Interviewer: A phenylalanine sits on a strand of our target, among aliphatic and charged neighbours. The protein is an ACT domain-containing protein from the Parcubacteria group.

The target sequence is: MKTINKNISAEKNFPIITVIGEDSKGIVAQISNLLWKKNVNIEEIKQGVIKGRFFMVMAVNLTQANIDFQGLAKELKLLGKKINLDISLYNKEVFTTINNI

The starting binder is: SDEVEDILEFFEFILEEVLDEEDVSDNVVFILVIAAIIAIKFFKRSKGKNPKLKKQLNVMVEKAIDYLRKTGNDEGLRLVLRVLRQ

Backbone model:
Amino acid sequence: MKTINKNISAEKNFPIITVIGEDSKGIVAQISNLLWKKNVNIEEIKQGVIKGRFFMVMAVNLTQANIDFQGLAKELKLLGKKINLDISLYNKEVFTTINNI
Amino acid sequence: SDEVEDILEFFEFILEEVLDEEDVSDNVVFILVIAAIIAIKFFKRSKGKNPKLKKQLNVMVEKAIDYLRKTGNDEGLRLVLRVLRQ
Repeated sequence: MKTINKNISAEKNFPIITVIGEDSKGIVAQISNLLWKKNVNIEEIKQGVIKGRFFMVMAVNLTQANIDFQGLAKELKLLGKKINLDISLYNKEVFTTINNI
Repeated sequence: SDEVEDILEFFEFILEEVLDEEDVSDNVVFILVIAAIIAIKFFKRSKGKNPKLKKQLNVMVEKAIDYLRKTGNDEGLRLVLRVLRQ
């Protein structure tokens, strides 16, 4: 059986989901449910609460996903609007799109 | 609480995790790069451009850049530098 970790064009990095906003129950569950439905694997999670604000960063793996990067970014943005959180997706392709920072 | 200040504290949290560990995964290094980019992005969008927060951001960004250079992460380094110049 082939391992799927880190052997995928190592220079491309896994996309990163960022979540910023007011801390509330069920944030991780809602995001994970979306990822599960799209067959997106979670490779790494770092999270914390600072002064009542929730922060989370997830490295995700799209190699077997049933959604492409832009589609996932749109779904995450819609979810963020629904639950009142700033949810974004980053990698090289998205970074080119947000050059006006 | 100021959103930019809180974002800088989160960036600092990630940076300290990376600097304190000897065996950091590539995913965690990429998380550091993204945290730096987000901190720069939110600071540039802030209206007051608080000088204290700017100084704090600059210190943390320099530490992240030094780390990326030391570890040979040229792609991460280029990404951070590109955002700084915009």

What kind of evidence do we have?

Designer: Every structure and binding effect here is computed; none of these binders has been made or assayed. Each round is compared with the parent sequence, the best design up to that point.

Interviewer: The starting binder has no reliable pose, so its contacts are unknown. Does N to Y at position 27, in its second helix, leave binding intact?

Designer: No, it impairs predicted binding, and the placement stays uncertain.

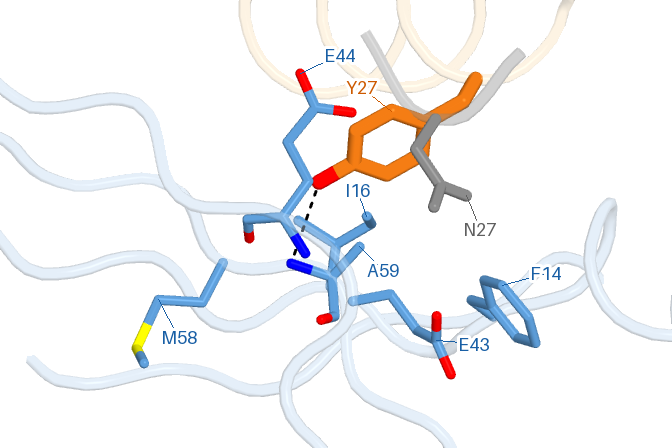
N to Y at position 27 near target F14 and E43, with the old side chain gray, the new one orange and target residues blue. Only one of the repeated predictions is pictured each time, with dashes for its possible hydrogen bonds; only those that persist from model to model count as bonds in the text.

Interviewer: With N to F at position 27 instead, is the binder stronger or weaker?

Designer: Weaker, by prediction, and still without a settled pose. Both aromatics lose to asparagine, perhaps through bulk.

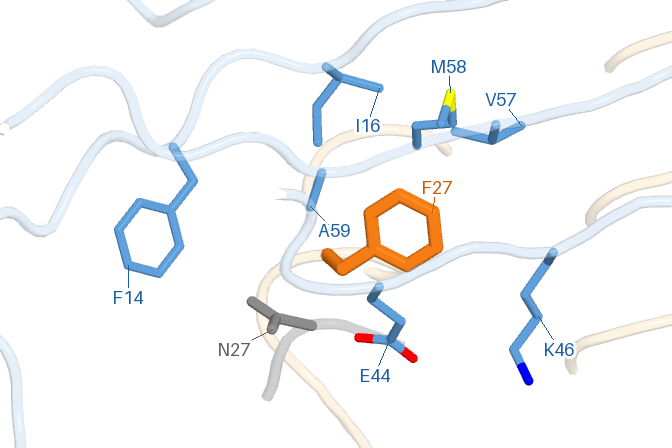
N to F at position 27, with target F14 and A59.

Interviewer: Would binding suffer from F to L at position 30, in the same helix?

Designer: Yes, it is expected to suffer. With no trustworthy pose, I can't say why.

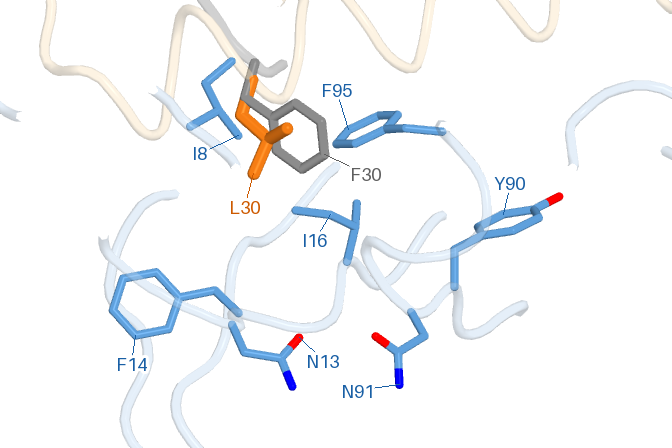
F to L at position 30, with target F14 and F95.

Interviewer: Does I to Y at position 31, next door, undermine the parent sequence?

Designer: Yes, predicted binding weakens. The docking remains unresolved, so we keep the starting sequence.

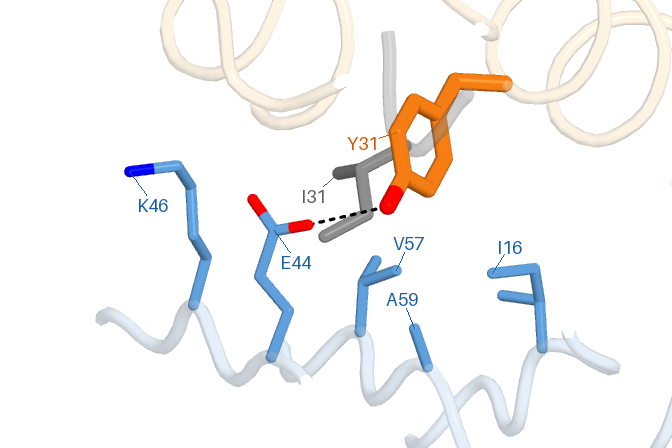
I to Y at position 31, with target E44 and V57.

Interviewer: Does D to A at position 6, in the first helix, leave binding intact?

Designer: Yes, and the prediction improves. A credible pose appears, with A6 against the target's strand phenylalanine, F55. Alanine favors helices and spares that ring a charged neighbour, which may explain the gain. This becomes the parent sequence.

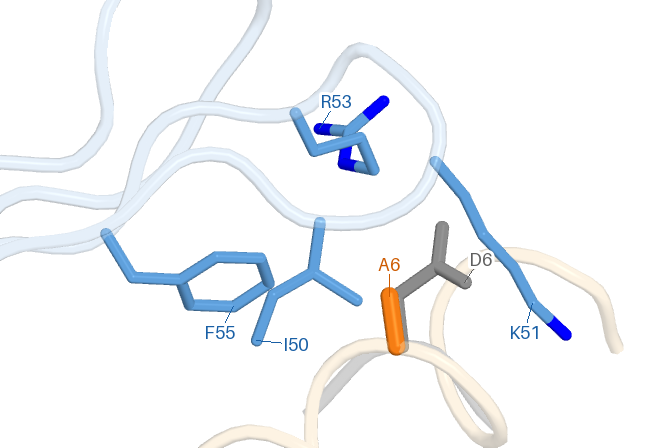
D to A at position 6, with target I50 and F55.

Interviewer: Next come E to A at position 9, N to F at position 27 and Q to L at position 86. E9 lies against target I50 and forms a salt bridge with K51, N27 meets target F14 and A59, and Q86 grazes target I98 and I101. Stronger or weaker?

Designer: Weaker in the model, and the pose becomes uncertain. Alanine cannot keep the salt bridge, but F27 has already fared poorly alone, so the cause is unclear.

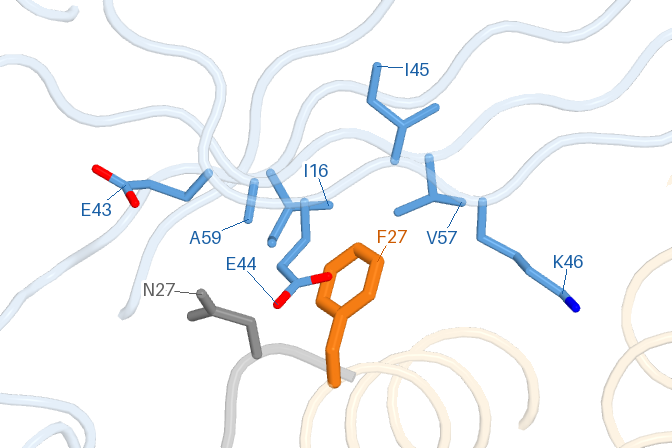
N to F at position 27, with target E43 and A59.

Interviewer: Take I to L at position 7 with K to Q at position 41. I7 rests on target F55, and K41 brushes target I101. Would binding suffer?

Designer: No, it is predicted to hold steady. L7 keeps F55, while Q41 skims target I98. Binder I38 gains target Y90 and binder I14 loses target K46, possibly an even trade. Neither substitution is kept.

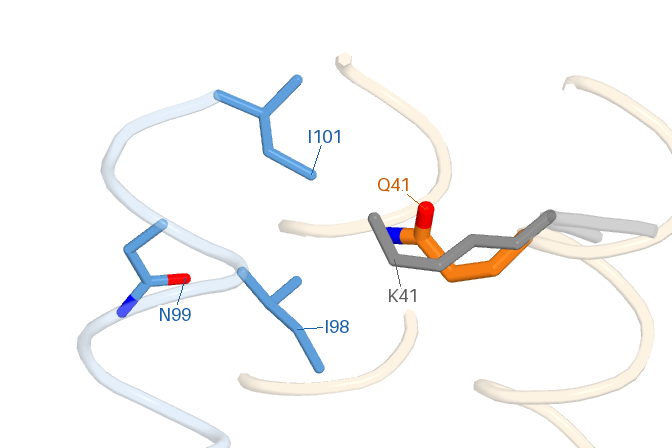
K to Q at position 41, with target I98 and I101.

Interviewer: Binder F42, in the second helix, has no lasting target contact. Does F to H at position 42 undermine anything?

Designer: No, predicted binding keeps pace. Histidine finds no partner either, and although binder E5 loses its salt bridge to target K51, the parent sequence is neither bettered nor replaced.

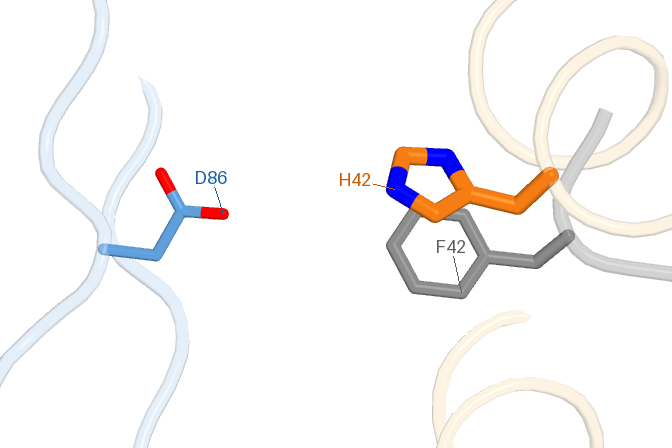
F to H at position 42, with target D86.

Interviewer: Does E to N at position 9, at the contact with target I50 and K51, leave binding intact?

Designer: No, it impairs computed binding, and the pose loses definition. Asparagine is shorter and neutral, so glutamate's reach and charge probably matter.

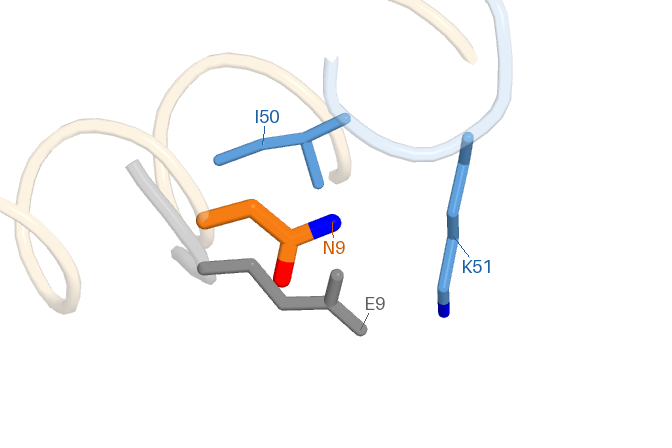
E to N at position 9, with target I50 and K51.

Interviewer: Consider F to H at position 10, I to R at position 31 and I to E at position 37. F10 covers target I50, F55 and V57, I31 meets target E44 and V57, and I37 touches target F95. Stronger or weaker?

Designer: Far weaker, by prediction, with no dependable pose. Polar groups on these largely hydrophobic surfaces would be costly to bury, though no single substitution can be blamed.

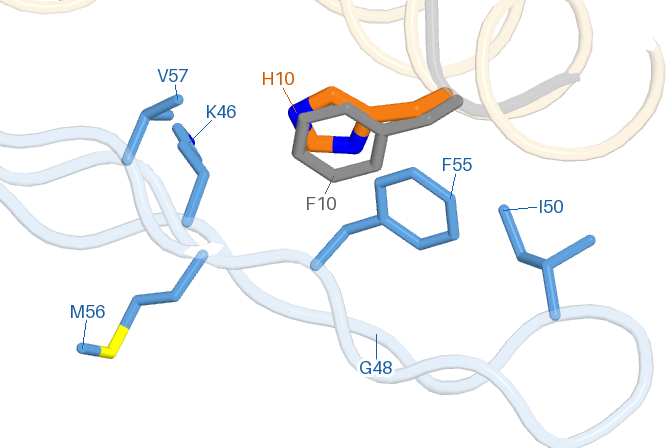
F to H at position 10, with the variant overlaid on the earlier pose beside target I50, F55 and V57.

Interviewer: Would binding suffer from E to K at position 9 plus L to F at position 79? E9 pairs with target K51, and L79, in the fourth helix, leans on target F95.

Designer: Yes, modelled binding suffers and the placement is again doubtful. Lysine may repel K51, consistent with the other losses of E9, but the larger F79 could contribute.

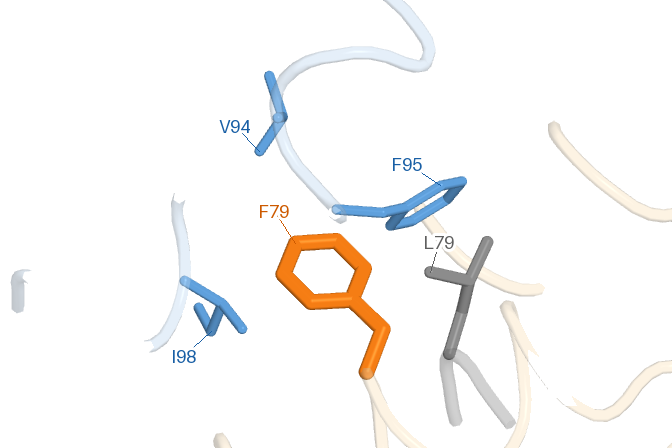
L to F at position 79, with target V94, F95 and I98.

Interviewer: Now E to L at position 3, I to L at position 7 and V to S at position 28. E3 has a salt bridge to target R53, I7 contacts target F55, and V28 sits against target E44 and K46. Do these undermine the parent sequence?

Designer: No, they build on it in the prediction, and all are carried forward. L3 lies against R53 and F55, L7 retains F55, and S28 hydrogen-bonds to E44. Extra cover for the ring and a hydroxyl for the carboxylate both seem useful, but their effects aren't separated.

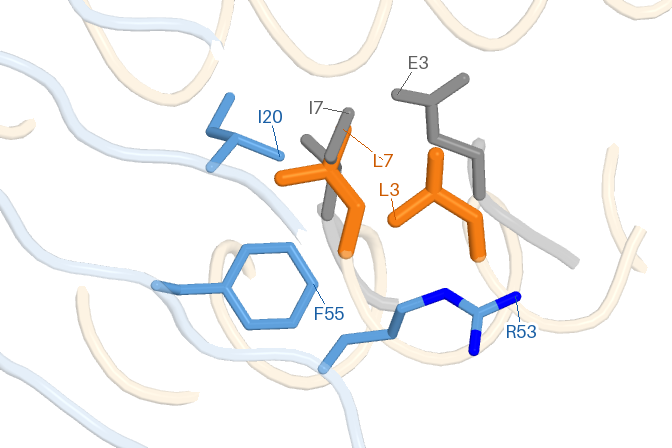
E to L at position 3 and I to L at position 7, with target R53 and F55.

Interviewer: What about V to I at position 33, F to A at position 42 and N to Q at position 73? V33 touches target F95, F42 now reaches target I20, and N73, in a loop, has no steady partner. Is binding left intact?

Designer: No, it is predicted to weaken. I33 keeps F95, A42 loses I20, and Q73 stays free. The binder shifts, pulling its L3 off target R53 and F55, which may account for some of the loss.

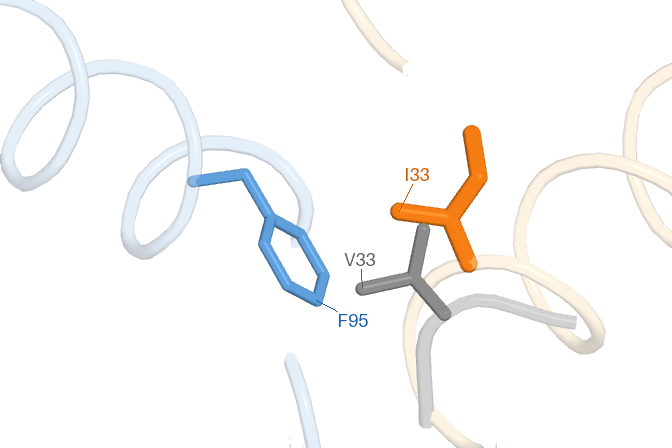
V to I at position 33, with target F95.

Interviewer: Then I to F at position 14, V to A at position 33 and N to F at position 73. Binder I14 only grazes target V57, V33 contacts target F95, and N73 is unengaged. Stronger or weaker?

Designer: Much weaker, the model says. Binder F14 reaches target K46, A33 keeps F95, and F73 meets target I8 and F95. But the pose moves, and binder F10 and F30 lose target K46 and N91, respectively. The new contacts may come at the expense of the overall fit.

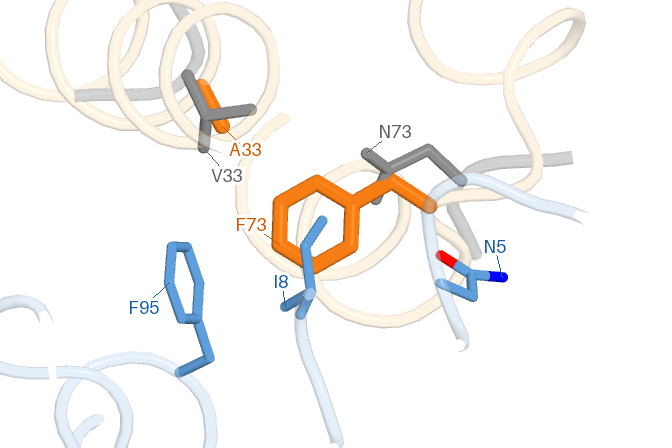
N to F at position 73 and V to A at position 33, with the old binder overlaid on the new pose beside target I8 and F95.

Interviewer: Binder I34, in the second helix, rests on target I16 and Y90. Would I to V at position 34 hurt binding?

Designer: No, predicted binding actually improves, so V34 joins the parent sequence. It keeps I16 and trades Y90 for F95. Binder F10, I37 and E75 pick up target M56, F95 and K92, respectively. Losing a methyl group may let the helix settle more closely.

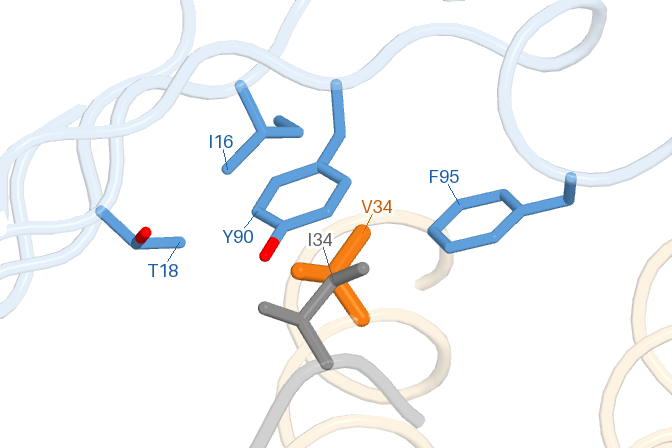
I to V at position 34, with target I16, Y90 and F95.

Interviewer: Does L to Q at position 79, against target F95, undermine that?

Designer: No, it keeps pace in the prediction, though it isn't retained. Q79 still contacts F95, while binder E75 loses its salt bridge to target K92. This position apparently tolerates a polar side chain.

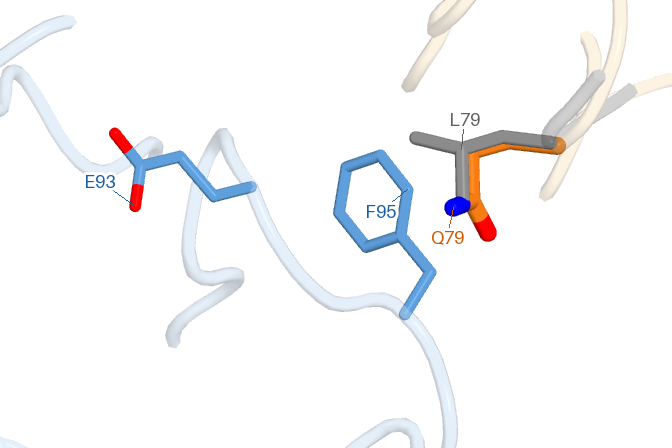
L to Q at position 79, with target E93 and F95.

Interviewer: In the first helix, E17 forms a salt bridge with target K46, and V18 has no steady contact. Do E to D at position 17 and V to T at position 18 leave binding intact?

Designer: Yes, and computed binding improves, so both are kept. D17 preserves the bridge and T18 stays free. Binder I14 regains target K46, binder D26 takes over target F14 from N27, and N27 hydrogen-bonds to target E43. The shorter acid might draw the helix closer, but threonine could also contribute.

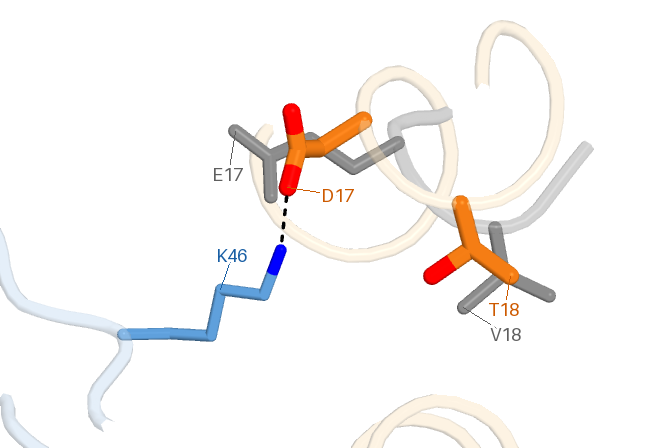
E to D at position 17 and V to T at position 18, with target K46.

Interviewer: Take F to Q at position 30 with V to A at position 83. F30 lies against target F14 and K92, and V83 has no regular partner. Stronger or weaker?

Designer: Weaker, as modelled. Q30 touches target N13 and I16 and hydrogen-bonds to the F14 backbone, while A83 brushes target N99. Binder N27 loses its bond to E43. Since leucine at position 30 also fared worse, I suspect the aromatic ring matters.

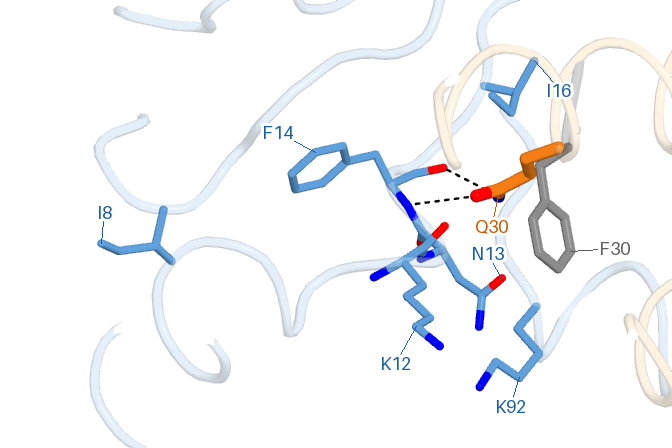
F to Q at position 30, with target N13, F14 and I16.

Interviewer: Binder I31 contacts target E44, K46 and V57. Would I to M at position 31 make binding suffer?

Designer: No, it is expected to hold steady, and I31 stays. Flexible methionine also reaches target I16, M58 and A59, but the wider contact brings no evident gain.

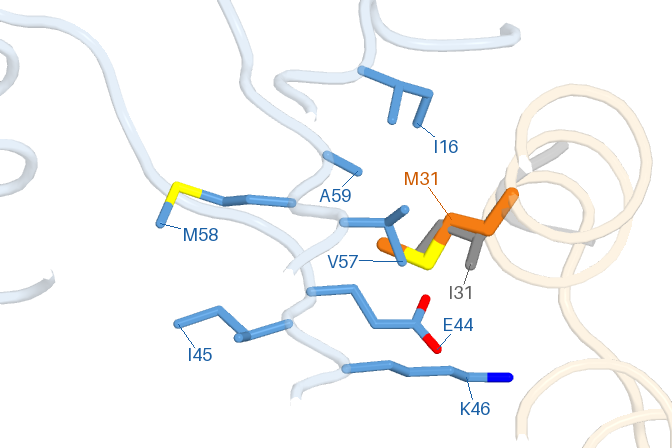
I to M at position 31, with target I16, V57 and A59.

Interviewer: Which design is best overall?

Designer: The one carrying L3, A6, L7, D17, T18, S28 and V34. It has a confident modelled interface and is predicted to bind far better than the start.

Its sequence is: SDLVEALLEFFEFILEDTLDEEDVSDNSVFILVVAAIIAIKFFKRSKGKNPKLKKQLNVMVEKAIDYLRKTGNDEGLRLVLRVLRQ

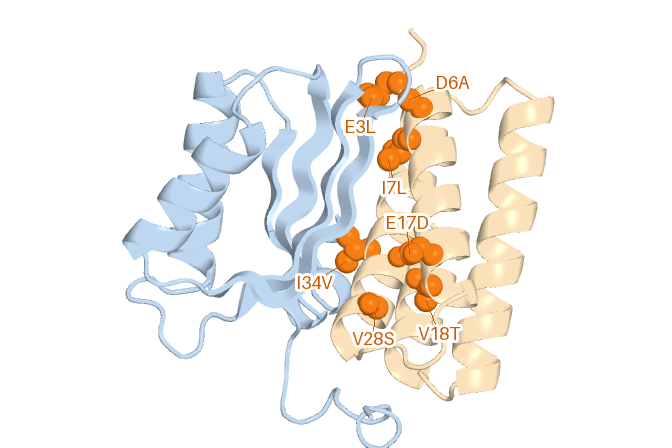
The final complex, with the target pale blue, the binder pale orange and side chains differing from the start as orange spheres.

Interviewer: What does this target want from a binder?

Designer: The predictions favor hydrophobic cover around target F55, from binder L3, a small A6, L7 and F10. Along the second helix they favor an aromatic at position 30 against target F14, isoleucine or methionine at 31 over target V57, and compact V34 beside I37 at target F95. Polar partners complete the fit: binder E9 for target K51, an acid at 17 for K46, and N27 and S28 for E43 and E44.

They disfavor aspartate at 6, losing the glutamate at 9, aromatics at 27, tyrosine at 31, and making 10, 31 and 37 polar together. Extra contacts alone are no promise of better predicted binding.